Mutating a nanobody against a winged helix-turn-helix protein

The target was a bacterial winged helix-turn-helix domain-containing protein.

Target sequence: MITQQIGENAGKIWKVIDENGVMDIPGLTKETNLDEQQILLAIGWLSREGKICHFNIDNNWKVQLIY

Starting nanobody, numbered sequentially along the chain: QVQLVESGGGLVQAGGSLRLSCAVSGRTDSLRYMGWFRQAPGKEREFVATIFWKSGNALYADSVKGRFTISRDTAKNMVFLQMNSLKIEDTALYYCAVEGRGSFGTDEEALRYAYWGQGTQVTVSS

Co-folded model of the target and the binder:
């Protein structure tokens, strides 16, 4: 199920960010082997749950966890 | 709950180096991100560098990459900013900060919950 897979991928990227700190899309791709679409959907999932925040460093989009 | 004290600022010639220190005290068992911001007169505070306490991974603003290095000493609860090849535009009041809820950067919500030091002045002369 696509919805279940998005939720599972959200859990994967949550763990990666928790271990490494601030991440961007290329870093998440490398650490999870998910493609960009899967990562963006998972970020959206975490954003809806209020578990992630977004910011830019020099026009590069970054994410980090809210605990 | 957390107190931050910066030191190491001063007057330095362009091309020179300085090392800033930030001592962290209080409840340090929940530290996540620590970083440096700076503010020149008449300008908004800007991000310089951050370090994730757990892993030691660091991020830098493009304007300081290759010249500045952030590091931490978890045993002493200290964060450092080694500043090399200083330029006149690096002149600013440098703040140490701890991320409390949000992010370092342009996220206004993050700034409301971060703990900040008083700042240490860095002045770069020609």
């Amino acid at each position: 199920m696509i919805t279940q897979q998005i939720g599972e991928n959200a859990g994967k990227i949550w763990k990666v960010i928790d271990e490494n700190g601030v991440m961007d899309i290329p870093g998440l791709t490398k650490e999870t082997n998910l493609d960009e679409q899967q990562i963006l959907l998972a970020i959206g999932w975490l954003s809806r749950e209020g578990k992630i925040c977004h910011f830019n460093i020099d026009n590069n989009w970054k994410v980090q966890l809210i605990y | 709950q957390v107190q931050l004290v910066e030191s190491g600022g001063g007057l330095v010639q362009a091309g020179g180096s300085l090392r800033l220190s930030c001592a962290v005290s209080g409840r340090t068992d929940s530290l996540r991100y620590m970083g440096w911001f700076r503010q020149a007169p008449g300008k908004e505070r800007e991000f310089v560098a951050t370090i994730f306490w757990k892993s030691g991974n660091a991020l830098y603003a493009d304007s300081v990459k290759g010249r500045f290095t952030i590091s931490r000493d978890t045993a002493k609860n200290m964060v450092f900013l080694q500043m090399n090849s200083l330029k006149i535009e690096d002149t600013a009041l440098y703040y140490c900060a701890v991320e409390g809820r949000g992010s370092f950067g342009t996220d206004e919500e993050a700034l409301r919950y971060a703990y900040w030091g008083q700042g240490t002045q860095v002045t770069v002369s020609s």

All structures and outcomes here come from computed predictions, not from measurements.

1. The first step made E99->Y in CDR3 of the starting nanobody, which had no reliable pose from which to read contacts. The mutation was predicted to stabilize the complex, and the variant became the template, the best design so far. Y99 made no consistent contact with the target, so the contacts did not explain the gain.

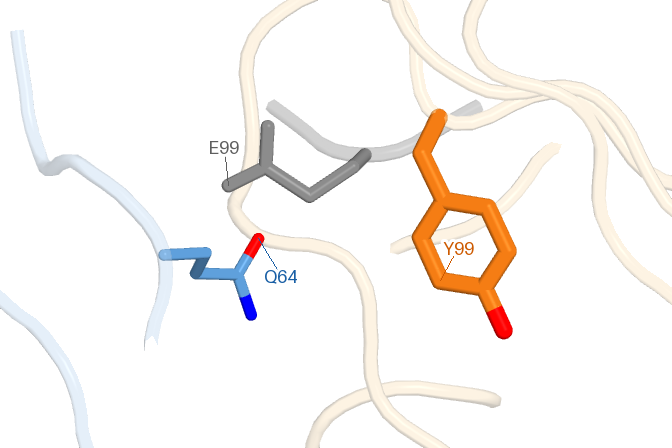
E99->Y near target Q64, with the old side chain in gray, the new one in orange and target residues in blue. The close-ups each come from a single predicted structure, whose polar contacts are dashed; the description keeps to bonds found in a majority of the models.

2. F104->R and D107->V were made in CDR3. F104 had rested against target V22, F55 and I57, with its backbone hydrogen-bonded to target Q64, while D107 had no regular partner. The pair was a large downgrade to predicted binding and was dropped. No reliable pose remained, perhaps because a charged side chain had replaced the ring with nothing else to cover that hydrophobic patch.

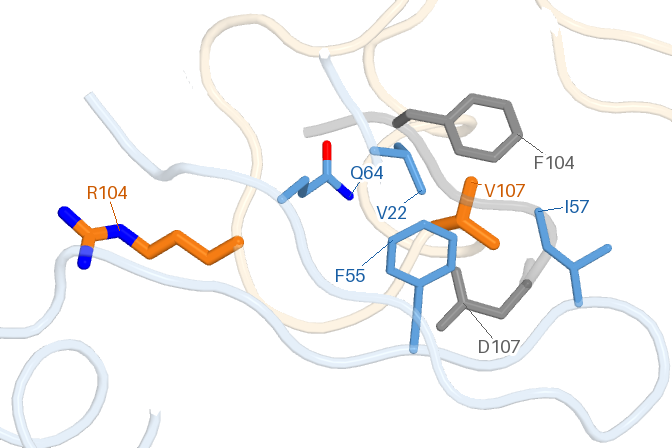
F104->R and D107->V laid onto the template's pose, with target V22, F55, I57 and Q64.

3. Y33->F in CDR1 accompanied F104->R and E108->I in CDR3. Y33 had lain against target G21 and V22 and hydrogen-bonded to the V22 backbone. F104 had covered the hydrophobic patch, and E108 had no stable contact. The set was strongly unfavorable for predicted binding and was discarded. The model could not place this variant with confidence. Losing the tyrosine hydroxyl, the F104 ring or both may have been responsible.

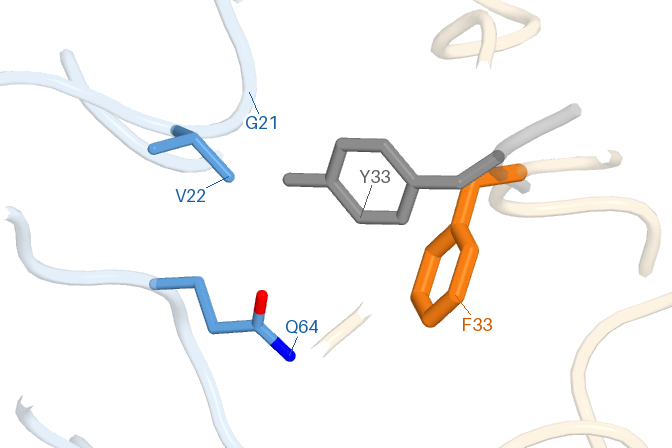
Y33->F with target G21, V22 and Q64.

4. F52->H in CDR2 was paired with S103->F in CDR3. F52 had leaned on target N20 and G21, and S103 had grazed target Q64 and L65. Introduced together, they improved predicted binding and entered the template. H52 kept the packing and added hydrogen bonds to the backbones of target N20 and G21, while binder S55 also came against N20. F103 only brushed target Q64. A ring able to hydrogen-bond plausibly suited this exposed backbone, although neither mutation was tested alone.

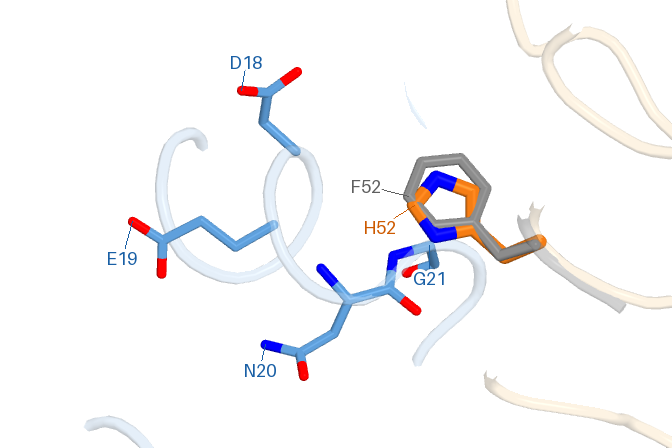
F52->H with target D18, E19, N20 and G21.

5. Y33->H and F104->Y changed the rings that had met target G21 and V22, and target V22, F55 and I57, respectively. With both applied, predicted binding fell steeply, and the template was retained. No dependable pose emerged. The shorter histidine may have missed the target backbone, or the added hydroxyl at 104 may have fitted poorly among nonpolar residues.

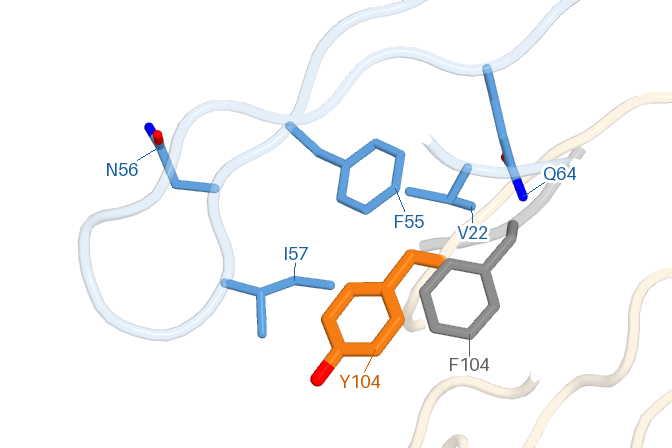
F104->Y with target V22, F55, N56, I57 and Q64.

6. D107->V was made alone, at a position with no lasting target contact. It was predicted to destabilize the complex and was not kept. V107 found no partner either. Binder R101 gained a backbone hydrogen bond with target Y67, and F103 reached target F55 and Q64. However, binder F47 left target I57, and binder H52 and N57 lost hydrogen bonds to target N20. The cost therefore seemed indirect.

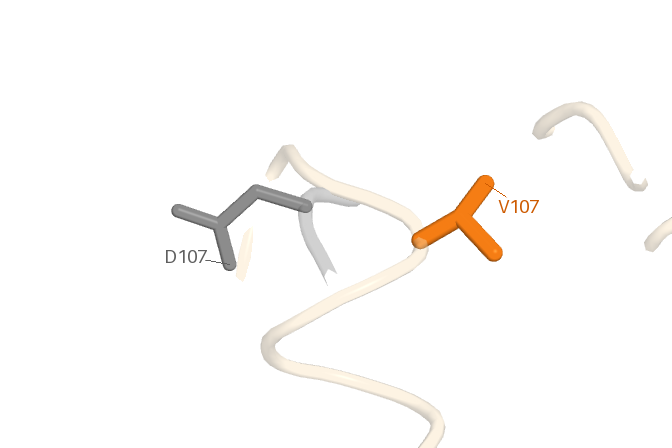
D107->V with the old binder laid onto the new pose, and no target residue close enough to draw.

7. F104->R, D107->V and E108->I were combined. Of the old residues, only F104 had engaged the target, at V22, F55, I57 and Q64. The combination was a large upgrade to predicted binding and became the template. The pose shifted, leaving R104 without a regular partner. I108 and binder L59 now met target F55, while Y99 and the backbones of G105 and V107 hydrogen-bonded to target Q64. Some contacts were given up, including the bond from H52 to target N20. Each mutation had appeared in an earlier losing variant, so their value apparently depended on context, with aliphatic side chains perhaps taking over the ring's role.

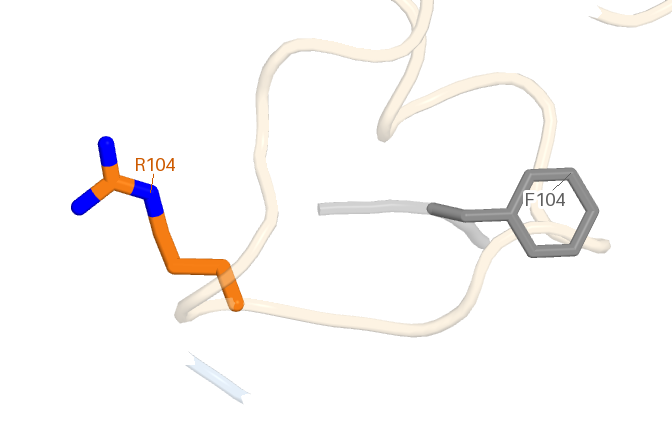
F104->R with the old binder laid onto the new pose, and no target residue close enough to draw.

8. Y33->A, G105->D and V107->E altered the tyrosine at target G21 and V22 and two residues whose backbones bonded to target Q64. The set was highly unfavorable for predicted binding and was rejected. No trustworthy pose was found. Alanine could not replace the ring or its hydroxyl, and two new carboxylates may have disturbed the loop beside Q64.

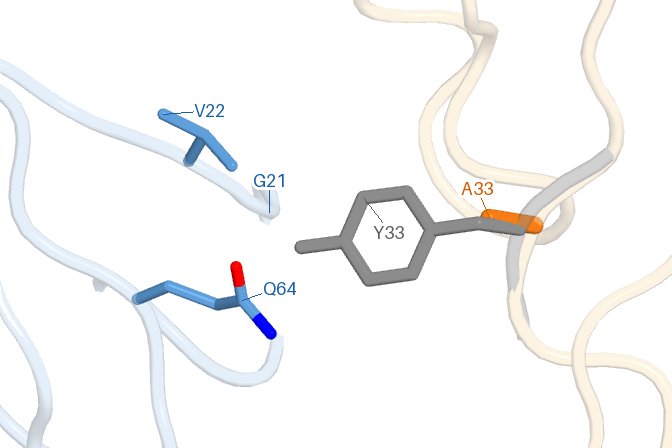
Y33->A laid onto the template's pose, with target G21, V22 and Q64.

9. N57->S in CDR2 came with V107->Y. Binder N57 had hydrogen-bonded to the backbone of target N20, and the V107 backbone to target Q64. In this template, the pair was a major setback for predicted binding and was abandoned. The pose became uncertain. Serine may have been too short to reach, or tyrosine too bulky for the space.

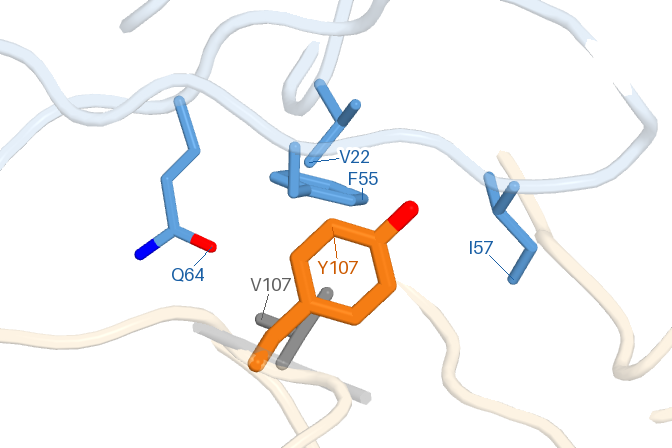
V107->Y with target V22, F55, I57 and Q64.

10. F103->S restored the original serine, and L111->A shortened another CDR3 residue. F103 had only skimmed target I66, and L111 had no persistent contact. When both were applied, predicted binding rose, and they were carried forward. Neither new residue held the target, although V107 now packed against target Q64. The contacts offered little explanation beyond suggesting that both large side chains were dispensable.

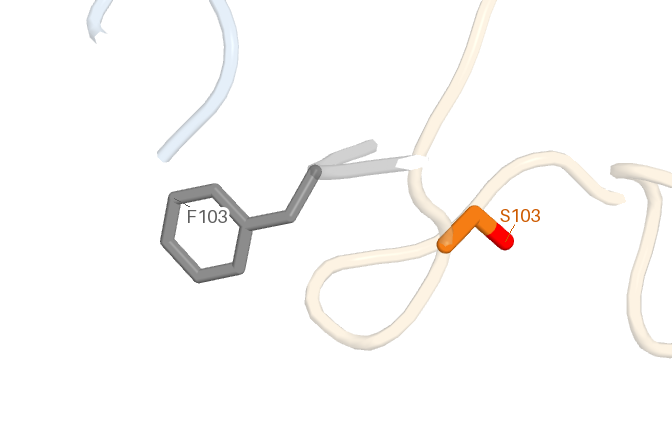
F103->S with the old binder laid onto the new pose, and no target residue close enough to draw.

11. R104->Y, I108->E and Y113->N were made in CDR3. R104 had grazed target I66 and Y67, I108 had rested on target F55 and I57, and Y113 had no regular partner. The mutations were predicted to destabilize the complex greatly and were dropped. No reliable pose survived. Returning a charge to the hydrophobic patch at 108 was a plausible cause, though not an isolated one.

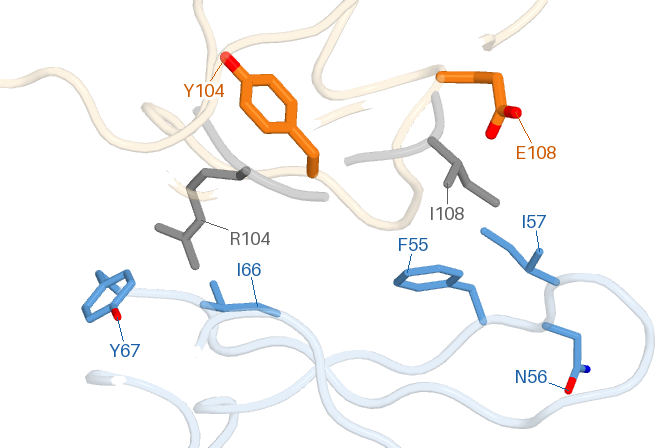
R104->Y and I108->E laid onto the template's pose, with target F55, N56, I57, I66 and Y67.

12. Y33->Q was joined by K54->I and L59->I in CDR2. Y33 had held target G21 and V22, K54 had formed salt bridges with target D18 and E19, and L59 had touched target V22, F55 and I57. This was a severe downgrade to predicted binding, so the template stood. Q33 and I54 made no stable contacts, and I59 lost target F55. Binder H52 and N57 also lost hydrogen bonds. Isoleucine could not pair with the two acids, which probably contributed.

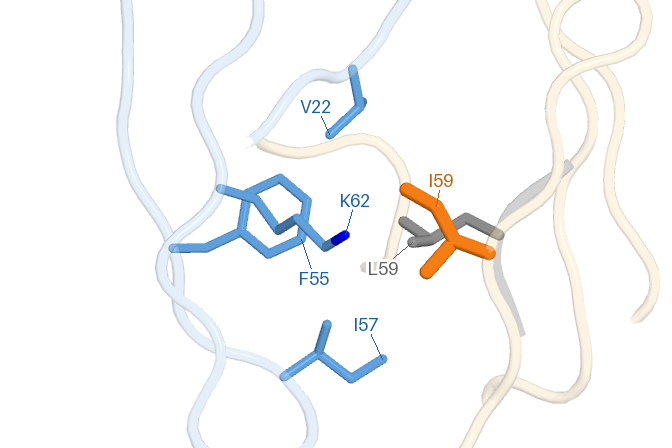
L59->I with target V22, F55, I57 and K62.

13. Y33->K, K54->R and Y99->S replaced the residues contacting target G21 and V22, target D18 and E19, and target Q64, respectively. The set was very unfavorable for predicted binding and was not adopted. K33 and S99 lost hold of the target, and R54 bridged only to target D18, which binder R32 also reached. Keeping a positive charge at 54 seemingly could not offset the loss of both tyrosines.

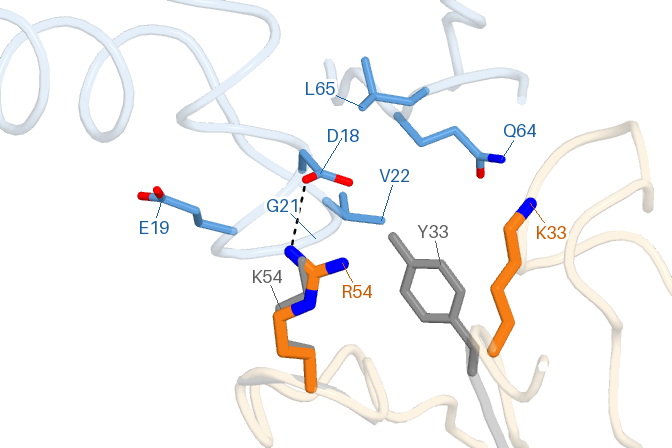
K54->R and Y33->K with target D18, E19, G21, V22, Q64 and L65.

14. G100->D, R101->D and R112->A changed three CDR3 residues that had no consistent target contact. Introduced together, they were an improvement in predicted binding and formed the new template. D101 settled against target Y67, while D100 and A112 stayed free. Binder R32 gained a salt bridge with target D18, R104 met target I66, and V107 moved its packing from target Q64 to F55. Binder N57 lost a hydrogen bond to target N20. Neither aspartate formed a salt bridge with the target, so the benefit may have come from repositioning the loop.

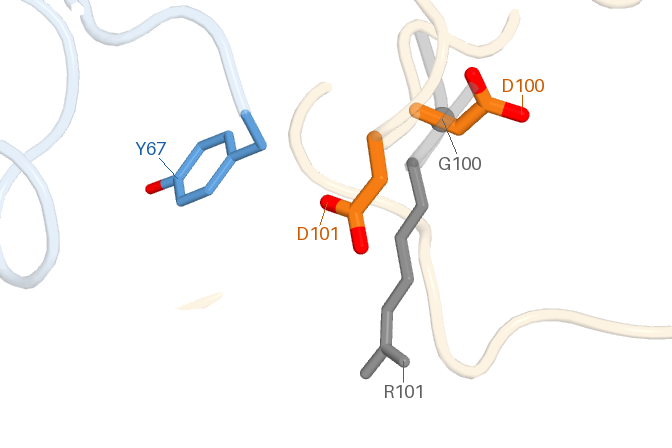
R101->D and G100->D with target Y67.

15. Y33->D, L59->M and G105->K were tried together. Y33 had contacted target G21 and V22, L59 had lain on target F55 and I57, and the G105 backbone had bonded to target Q64. With these applied, predicted binding went down, and they were set aside. M59 extended its contacts to target V22 and K62, and K105 kept the backbone bond. D33 had no partner, however, and binder R32, H52 and D101 each lost an interaction. These losses probably outweighed the extra packing.

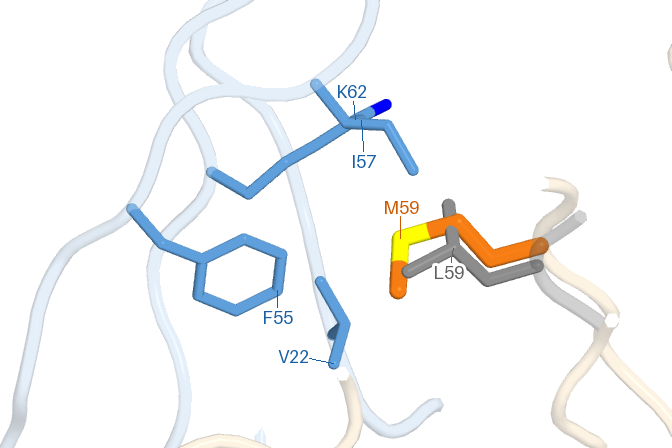
L59->M with target V22, F55, I57 and K62.

16. Y33->M accompanied S103->F and T106->Q in CDR3. Y33 had gripped target G21 and V22, S103 had brushed target I66, and T106 had touched target F55. The complex was predicted to be much less stable, and the template was unchanged. F103 met target C53 and I66, and Q106 kept F55 while bonding to the backbone of target H54. M33 merely grazed target V22, suggesting that the added CDR3 contacts could not make up for the tyrosine.

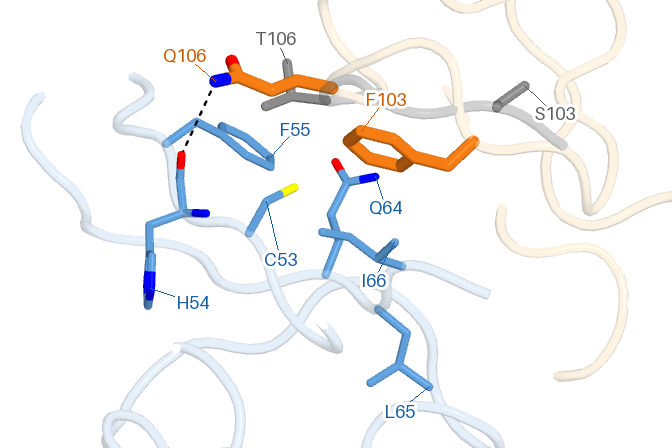
T106->Q and S103->F with target C53, H54, F55, Q64, L65 and I66.

17. S55->H in CDR2 was paired with T106->L. Binder S55 had sat against target N20 and bonded to its backbone, and T106 had rested on target F55. The pair was a large downgrade to predicted binding and was discarded. H55 touched target E19 and N20 and hydrogen-bonded to N20, while L106 reached target C53 as well as F55. Yet binder K54 lost its salt bridge to target D18 and its packing with E19, and H52 lost its bond to target G21. The larger histidine may have displaced its neighbors.

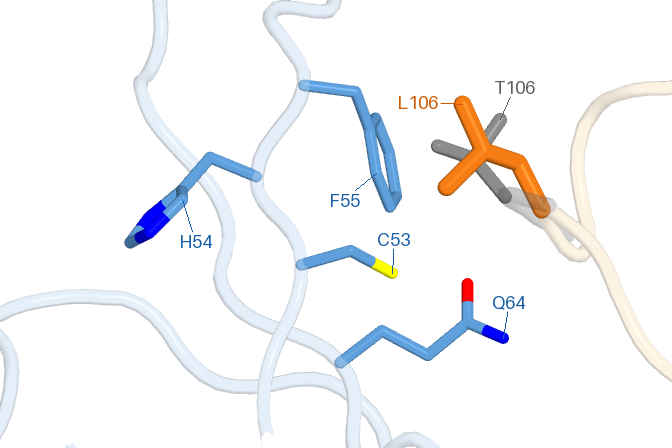
T106->L with target C53, H54, F55 and Q64.

18. D101->R, T106->S and I108->E altered one CDR3 residue touching target Y67 and two touching target F55. They were strongly unfavorable for predicted binding and were not kept. R101 had no regular partner, whereas S106 and E108 remained on F55. In the binder framework, F47 left target I57 and K65 lost its salt bridge with target D58. As in step 11, glutamate probably suited the nonpolar surface poorly, even though here it still touched it.

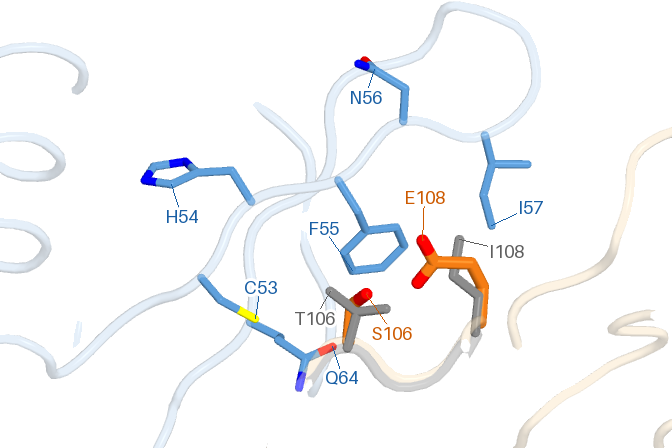
T106->S and I108->E with target C53, H54, F55, N56, I57 and Q64.

19. Y33->N and S103->N replaced the tyrosine at target G21 and V22 and the serine that skimmed target I66. In this binder, they were a setback for predicted binding, and the template was retained. N103 still skimmed I66, but N33 made no lasting contact. Hydrogen bonds from H52 to target G21 and from G105 to target Q64 also disappeared. Since contact at 103 hardly changed, losing the tyrosine was the likelier cause.

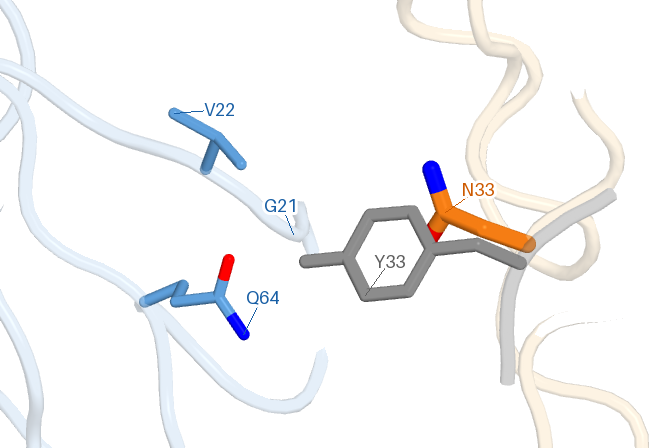
Y33->N with target G21, V22 and Q64.

The best design was the template from step 14, with a confidently modelled interface and far better predicted binding than the start. It carried F52->H, E99->Y, G100->D, R101->D, F104->R, D107->V, E108->I, L111->A and R112->A.

Final sequence: QVQLVESGGGLVQAGGSLRLSCAVSGRTDSLRYMGWFRQAPGKEREFVATIHWKSGNALYADSVKGRFTISRDTAKNMVFLQMNSLKIEDTALYYCAVYDDGSRGTVIEAAAYAYWGQGTQVTVSS

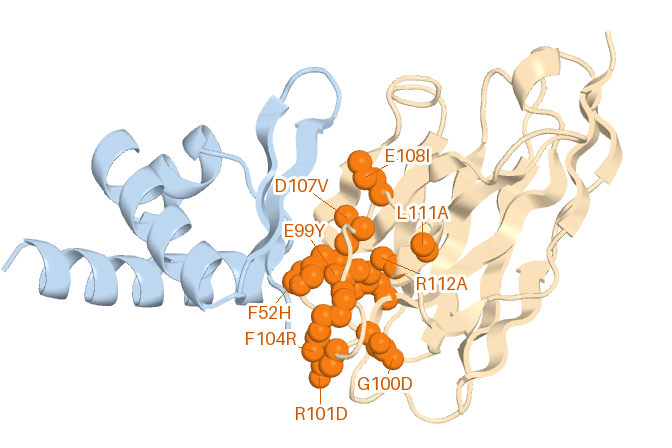
The final complex, with the target in pale blue, the binder in pale orange and side chains that differ from the start as orange spheres.

Along target residues 18 to 22, the predictions favored charged and hydrogen-bonding partners. Binder R32 and K54 supplied positive charges for target D18 and E19, while H52, a small S55 and N57 bonded to the backbone at target N20 and G21. Y33 provided both packing and a bond to the backbone of target V22. Every variant that replaced it fared worse, although it was never mutated alone.

At target F55 and I57, the predictions favored mostly nonpolar cover from binder F47, L59, T106, V107 and I108. Target Q64 took hydrogen bonds from Y99 and the backbones of G105 and V107. At the edges, binder D101 and R104 met target Y67 and I66, and binder K65 paired with target D58.

The results, mostly from combined mutations, argued against replacing Y33, removing the charge at binder 54, placing glutamate at 108, or enlarging binder 55 or 107. Extra contacts were not favored when they came at the expense of the network around target residues 18 to 22.